Scientist: The target is a bacterial lactoylglutathione lyase: MSEFRFLHTMIRVFDLDKSISFYTDILGMKLLRKSDYPDGKFTLAFVGYGGEEDHTVIELTHNWDQSEPYEIGNGFGHLALGVPDIYKTCESLRISGAKIVREPGPMKHGKTVIAFIEDPDGYKIELIEKK

The starting design is a 94-residue minibinder: SEENLSPEERKKLAKKLARKFARRLRKAAFAFVDAVMEAKEKGKSKKEVEKEYKKFLKQLKEYLKELKKYGIDQDDLGKGAGKAGEELFKKYLN

Where do they meet?

Colleague: Mainly along two helical stretches of the target, one around D25 and I26, the other from K88 to S96. The binder's first helix spans both, while its second and third helices also reach target I95. All structures and effects here come from a predictive model rather than measurement, so real binding may differ.

Scientist: Take the starting design as the reference, to be replaced whenever a candidate improves on it. What does D76→R do?

Colleague: It is predicted to diminish binding sharply. Binder D76, in the third helix, forms a salt bridge with target K18, and with arginine there is no reliable placement of the binder. Bringing two positive charges together is a plausible cause.

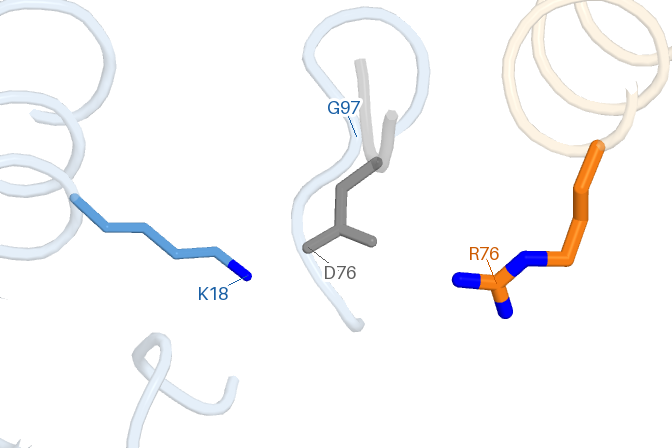
D76→R overlaid on the reference pose near target K18 and G97, with the old side chain gray, the new one orange and target residues blue. The close-ups each come from a single predicted structure, whose polar contacts are dashed; the description keeps to bonds found in a majority of the models.

Scientist: What about A29→P in the first helix?

Colleague: That is expected to hurt badly. Binder A29 rests against target I95, whereas the proline candidate has no dependable pose. Proline lacks the backbone hydrogen that helical bonding needs, so it probably distorts this helix.

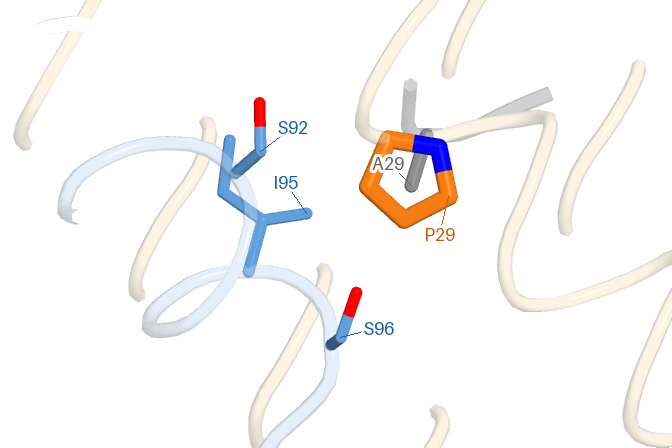
A29→P beside target S92, I95 and S96.

Scientist: And R26→T, in the same helix?

Colleague: This candidate is predicted to bind more weakly. Binder R26 lies against target D25 and I26 and makes a salt bridge with D25. Threonine only grazes those two and target S96, suggesting that reach and charge both matter.

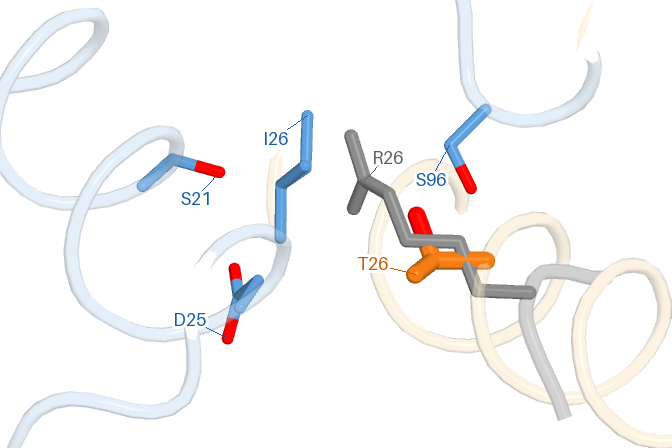
R26→T with target S21, D25, I26 and S96.

Scientist: How does V33→T fare?

Colleague: It is expected to hurt. Binder V33, on the first helix, contacts target E91 and I95, and with threonine the pose becomes uncertain. The two side chains are similar in shape, so the likely trouble is a polar hydroxyl where a methyl group was packed.

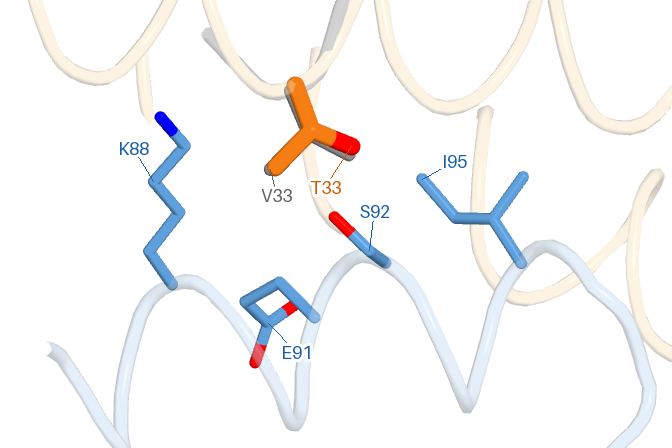
V33→T among target K88, E91, S92 and I95.

Scientist: What happens with R23→K?

Colleague: Predicted binding is about the same, so the reference stays. In the binder's first helix, lysine still leans on target D25 but lacks arginine's salt bridge. Perhaps a nearby positive charge is enough here.

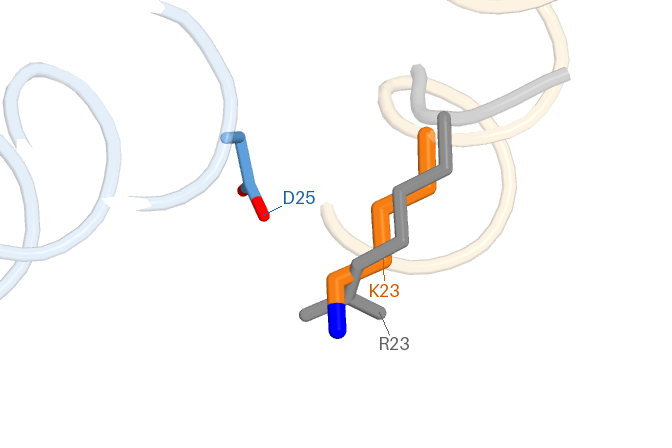
R23→K next to target D25.

Scientist: And L77→Y in the third helix?

Colleague: It is expected to make little difference and is not kept. Leucine touches target S96, and tyrosine touches both S96 and the loop residue G97. There seems to be room for a ring, but no reward for it.

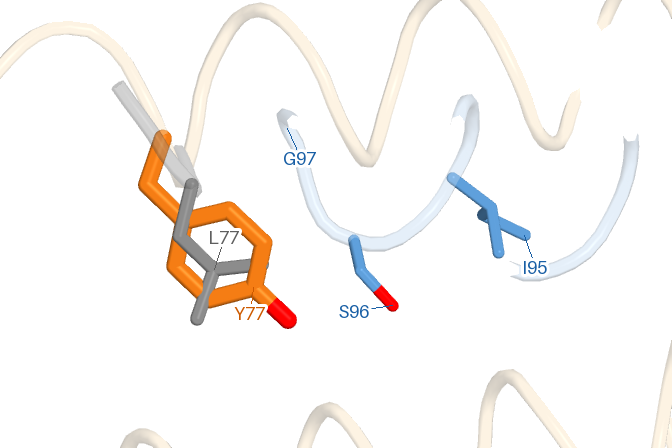
L77→Y near target I95, S96 and G97.

Scientist: What comes of R26→Y + A84→F?

Colleague: Together they are predicted to diminish binding. Binder Y26 contacts target I26, S92, L93 and S96, but the salt bridges from binder positions 23 and 26 to target D25 both disappear. F84, in the binder's third helix, meets target R94 and I95 as alanine does. Added packing on target S21 and K88 apparently cannot offset the lost charge pairs, though either replacement could be responsible.

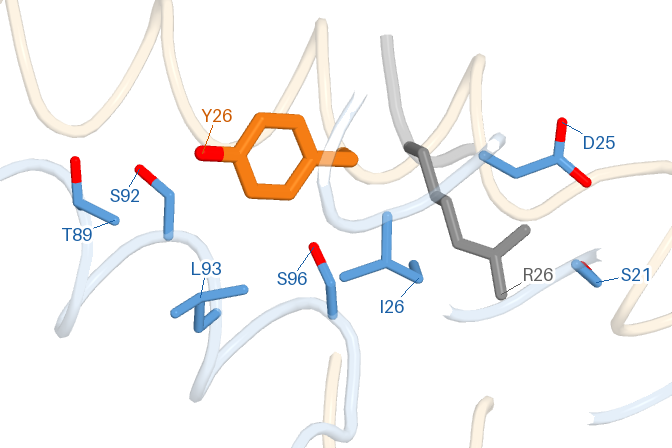
R26→Y with target residues including D25, I26, S92, L93 and S96.

Scientist: How about A29→W?

Colleague: The candidate is predicted to bind far more weakly. Alanine's contact with target I95 gives way to a complex with no trustworthy arrangement. Considering proline too, I infer that this position needs something both small and comfortable in a helix.

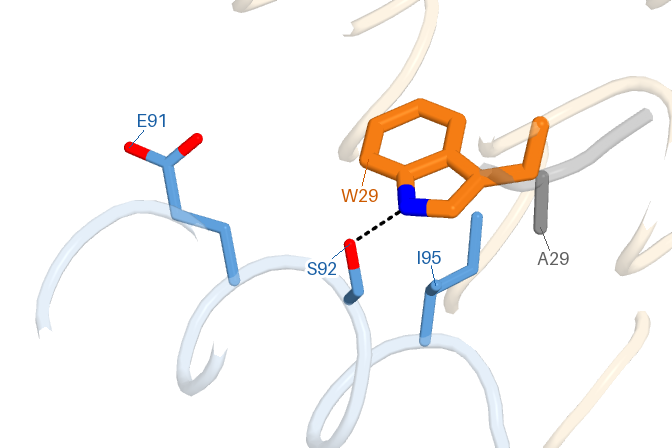
A29→W beside target E91, S92 and I95.

Scientist: And V33→F + N94→Q?

Colleague: That pair is expected to hurt greatly. The binder can no longer be placed with confidence. Its N94, at the chain's end, has no lasting target contact in the reference, so I suspect the ring crowds valine's spot by target E91 and I95. The two effects are not separated, however.

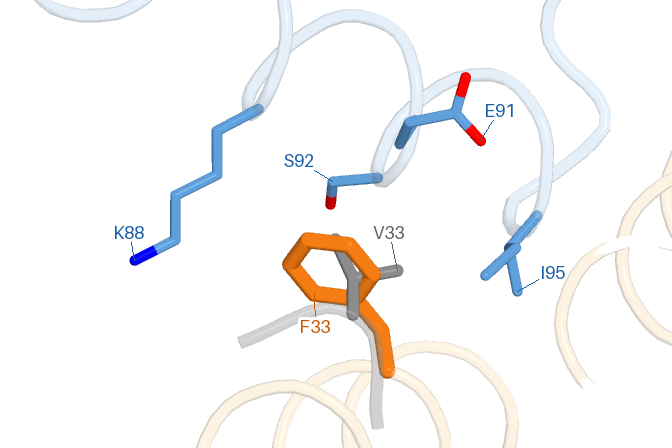
V33→F among target K88, E91, S92 and I95.

Scientist: What does R26→A do?

Colleague: It is predicted to diminish binding. Alanine merely brushes target D25 and S96, with no salt bridge. Binder V33 picks up target S92 and binder L88 picks up I95, while binder L77 leaves S96. Threonine, tyrosine and alanine all lack arginine's long, charged side chain, which may be their shared drawback.

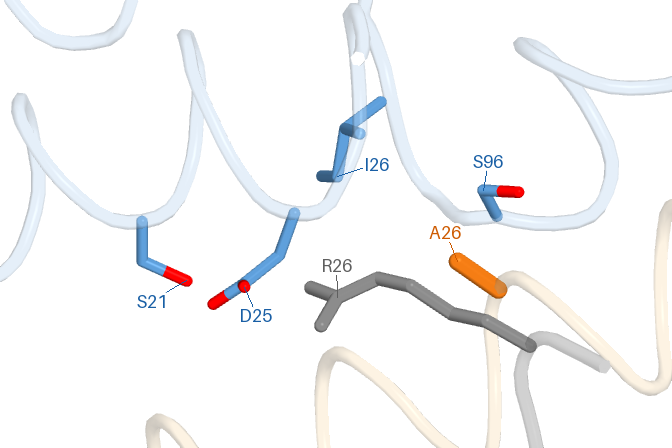
R26→A with target S21, D25, I26 and S96.

Scientist: What about S1→G + L77→Y?

Colleague: Binding is predicted to be essentially unchanged, and the starting design remains the reference. The binder's first residue has no stable target contact in either form, and tyrosine again adds target G97 to the S96 contact.

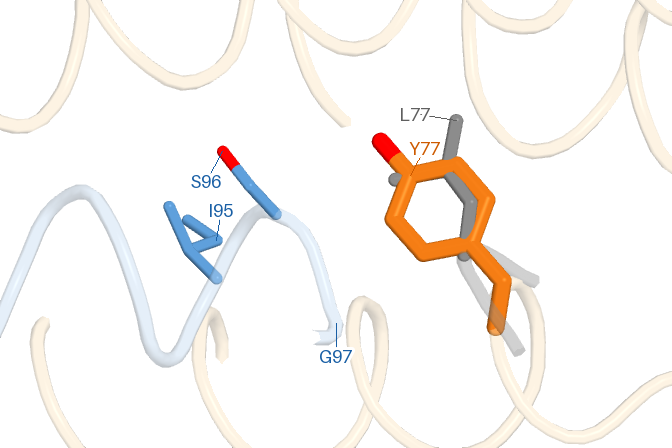
L77→Y alongside target I95, S96 and G97.

Scientist: And R23→P?

Colleague: Much weaker binding is predicted. Arginine's packing and salt bridge with target D25 give way to an unresolved pose. Since lysine drops that bridge at no apparent cost, disruption of the first helix is the likelier explanation.

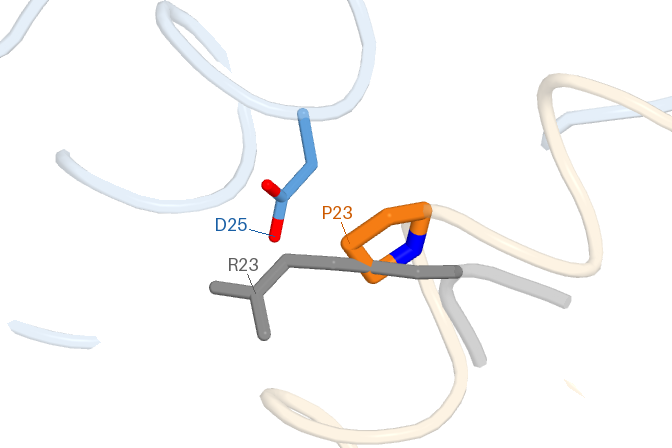
R23→P next to target D25.

Scientist: How does M37→F fare?

Colleague: It is predicted to boost binding, and this candidate becomes the reference. Methionine, on the binder's first helix, lies against target K88 and E91. Phenylalanine keeps both and reaches target Y87 too. Its ring probably suits a surface formed by an aromatic neighbour and the carbon stems of charged side chains.

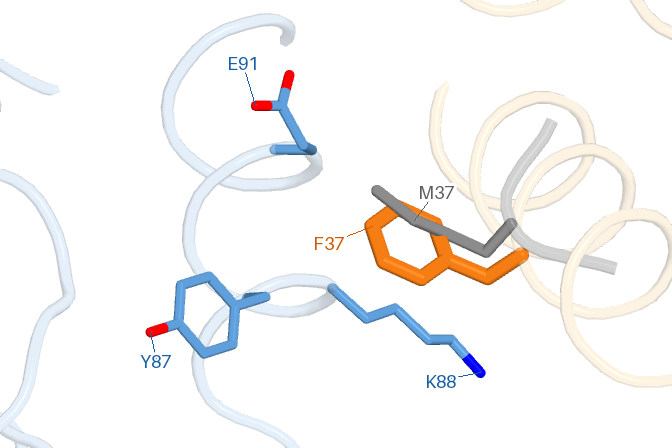
M37→F with target Y87, K88 and E91.

Scientist: On that reference, what does G85→A do?

Colleague: It is expected to help, and is carried forward with F37. Glycine, in the binder's third helix, hardly reaches target I95, whereas alanine's methyl group settles against it. Alanine may also steady the helix. Elsewhere, binder R26 gains a hydrogen bond to the backbone of target S96, and binder V33 loses contact with I95.

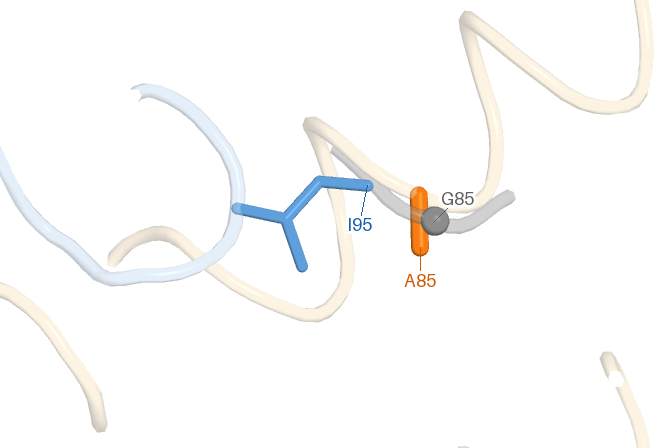
G85→A beside target I95.

Scientist: What about F56→Y + L88→H?

Colleague: This candidate is predicted to bind much more weakly. Y56, in the binder's second helix, keeps the contact with target I95 and adds a hydrogen bond to its backbone. H88, in the third, touches I95 as well as leucine's partner, target E91. But despite other new contacts, binder F37 loses target Y87 and E91, and binder R26 loses its bond to S96. The added polar groups may shift the packing, though I cannot single out either.

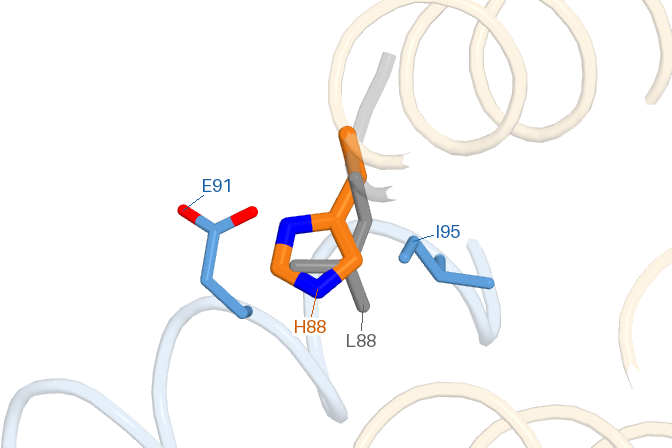
L88→H near target E91 and I95.

Scientist: And L77→R?

Colleague: It is expected to hurt severely. Arginine trades leucine's contact with target S96 for I26 and G97. Binder R26 also leaves S96, and binder L88 leaves target E91, although binder K15 and R19 gain salt bridges to target D17 and D25. Given that tyrosine is tolerated, this spot may disfavor a positive charge.

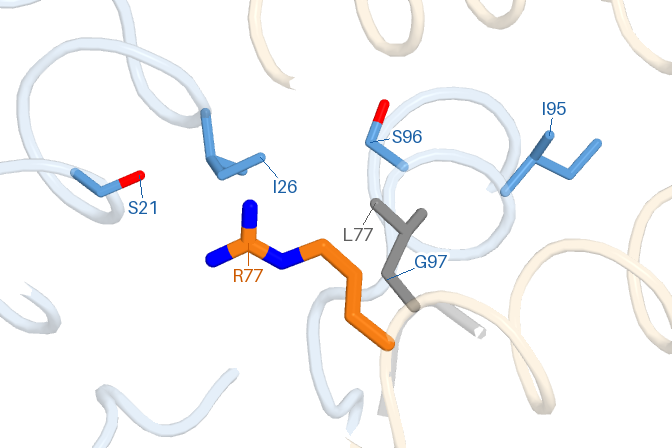
L77→R with target S21, I26, I95, S96 and G97.

Scientist: What happens with R19→Y + L88→K?

Colleague: The pair is predicted to diminish binding greatly. On the binder's first helix, R19 only skims target D17, while tyrosine contacts D17 and S21 and hydrogen-bonds to the backbone of target K18. Binder K88 adds a salt bridge to the existing contact with target E91, and binder K15 gains one with target D15. These gains do not explain the outcome.

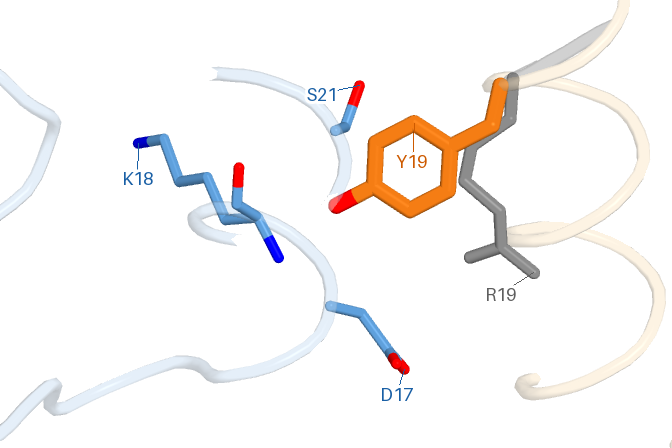
R19→Y near target D17, K18 and S21.

Scientist: How about F32→Y + Y53→L?

Colleague: This candidate is predicted to bind more tightly and becomes the reference. Binder position 32, in the first helix, rests on target I95 with either ring, and position 53, in the second, has no persistent target contact either way. Binder K15 gains a salt bridge with target D17, and binder R19 meets target S21 and hydrogen-bonds to T24, while binder R26 and L77 let go of S96. The benefit may be indirect, and neither replacement can take sole credit.

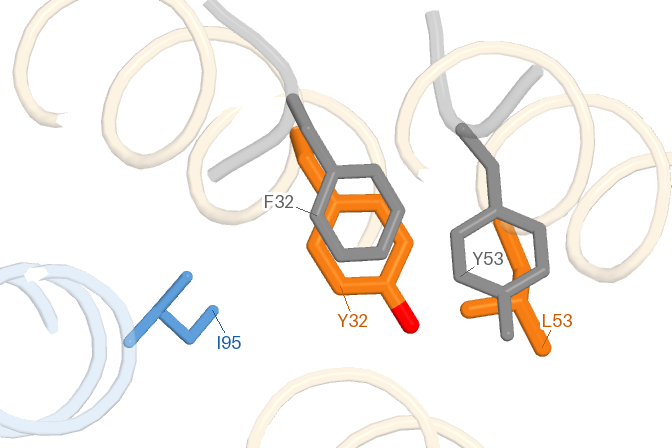
F32→Y + Y53→L with target I95.

Scientist: Which design comes out best overall?

Colleague: The one carrying F32→Y + M37→F + Y53→L + G85→A, which is predicted to bind far more tightly than the start, with a confidently modelled interface. Its sequence is: SEENLSPEERKKLAKKLARKFARRLRKAAFAYVDAVFEAKEKGKSKKEVEKELKKFLKQLKEYLKELKKYGIDQDDLGKGAGKAAEELFKKYLN

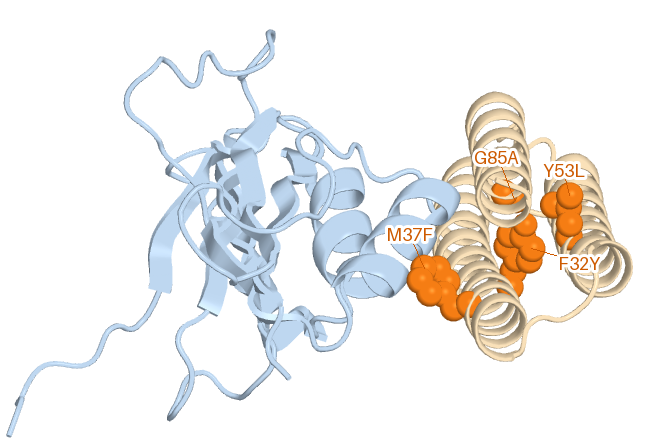
The whole final complex, with the target pale blue, the binder pale orange and side chains that differ from the start as orange spheres.

Scientist: So what does this target want from a binder?

Colleague: The predictions favor largely nonpolar packing around target I95, supplied by binder A29, Y32, F56, A81 and A84. They prefer a small residue at binder position 29, valine over threonine at 33, and alanine over glycine at 85, although A85's contact with I95 is not evident in the final complex. Nearby, they favor phenylalanine at 37 against target Y87, K88 and E91, with binder D34 and K91 pairing with the latter two charges.

On the other stretch, long, positive side chains suit the target's acids: binder K15 pairs with D17, and R19 and R23 with D25. Arginine is also preferred at binder position 26, where it ends up hydrogen-bonded to the backbone of target I26.

In the binder, the predictions disfavor proline in the first helix, bulk at 29 and probably 33, and arginine at 76 or 77. Polar replacements for L88 are suspect too, though they appear only in pairs. Extra contacts alone, even salt bridges, do not ensure tighter predicted binding.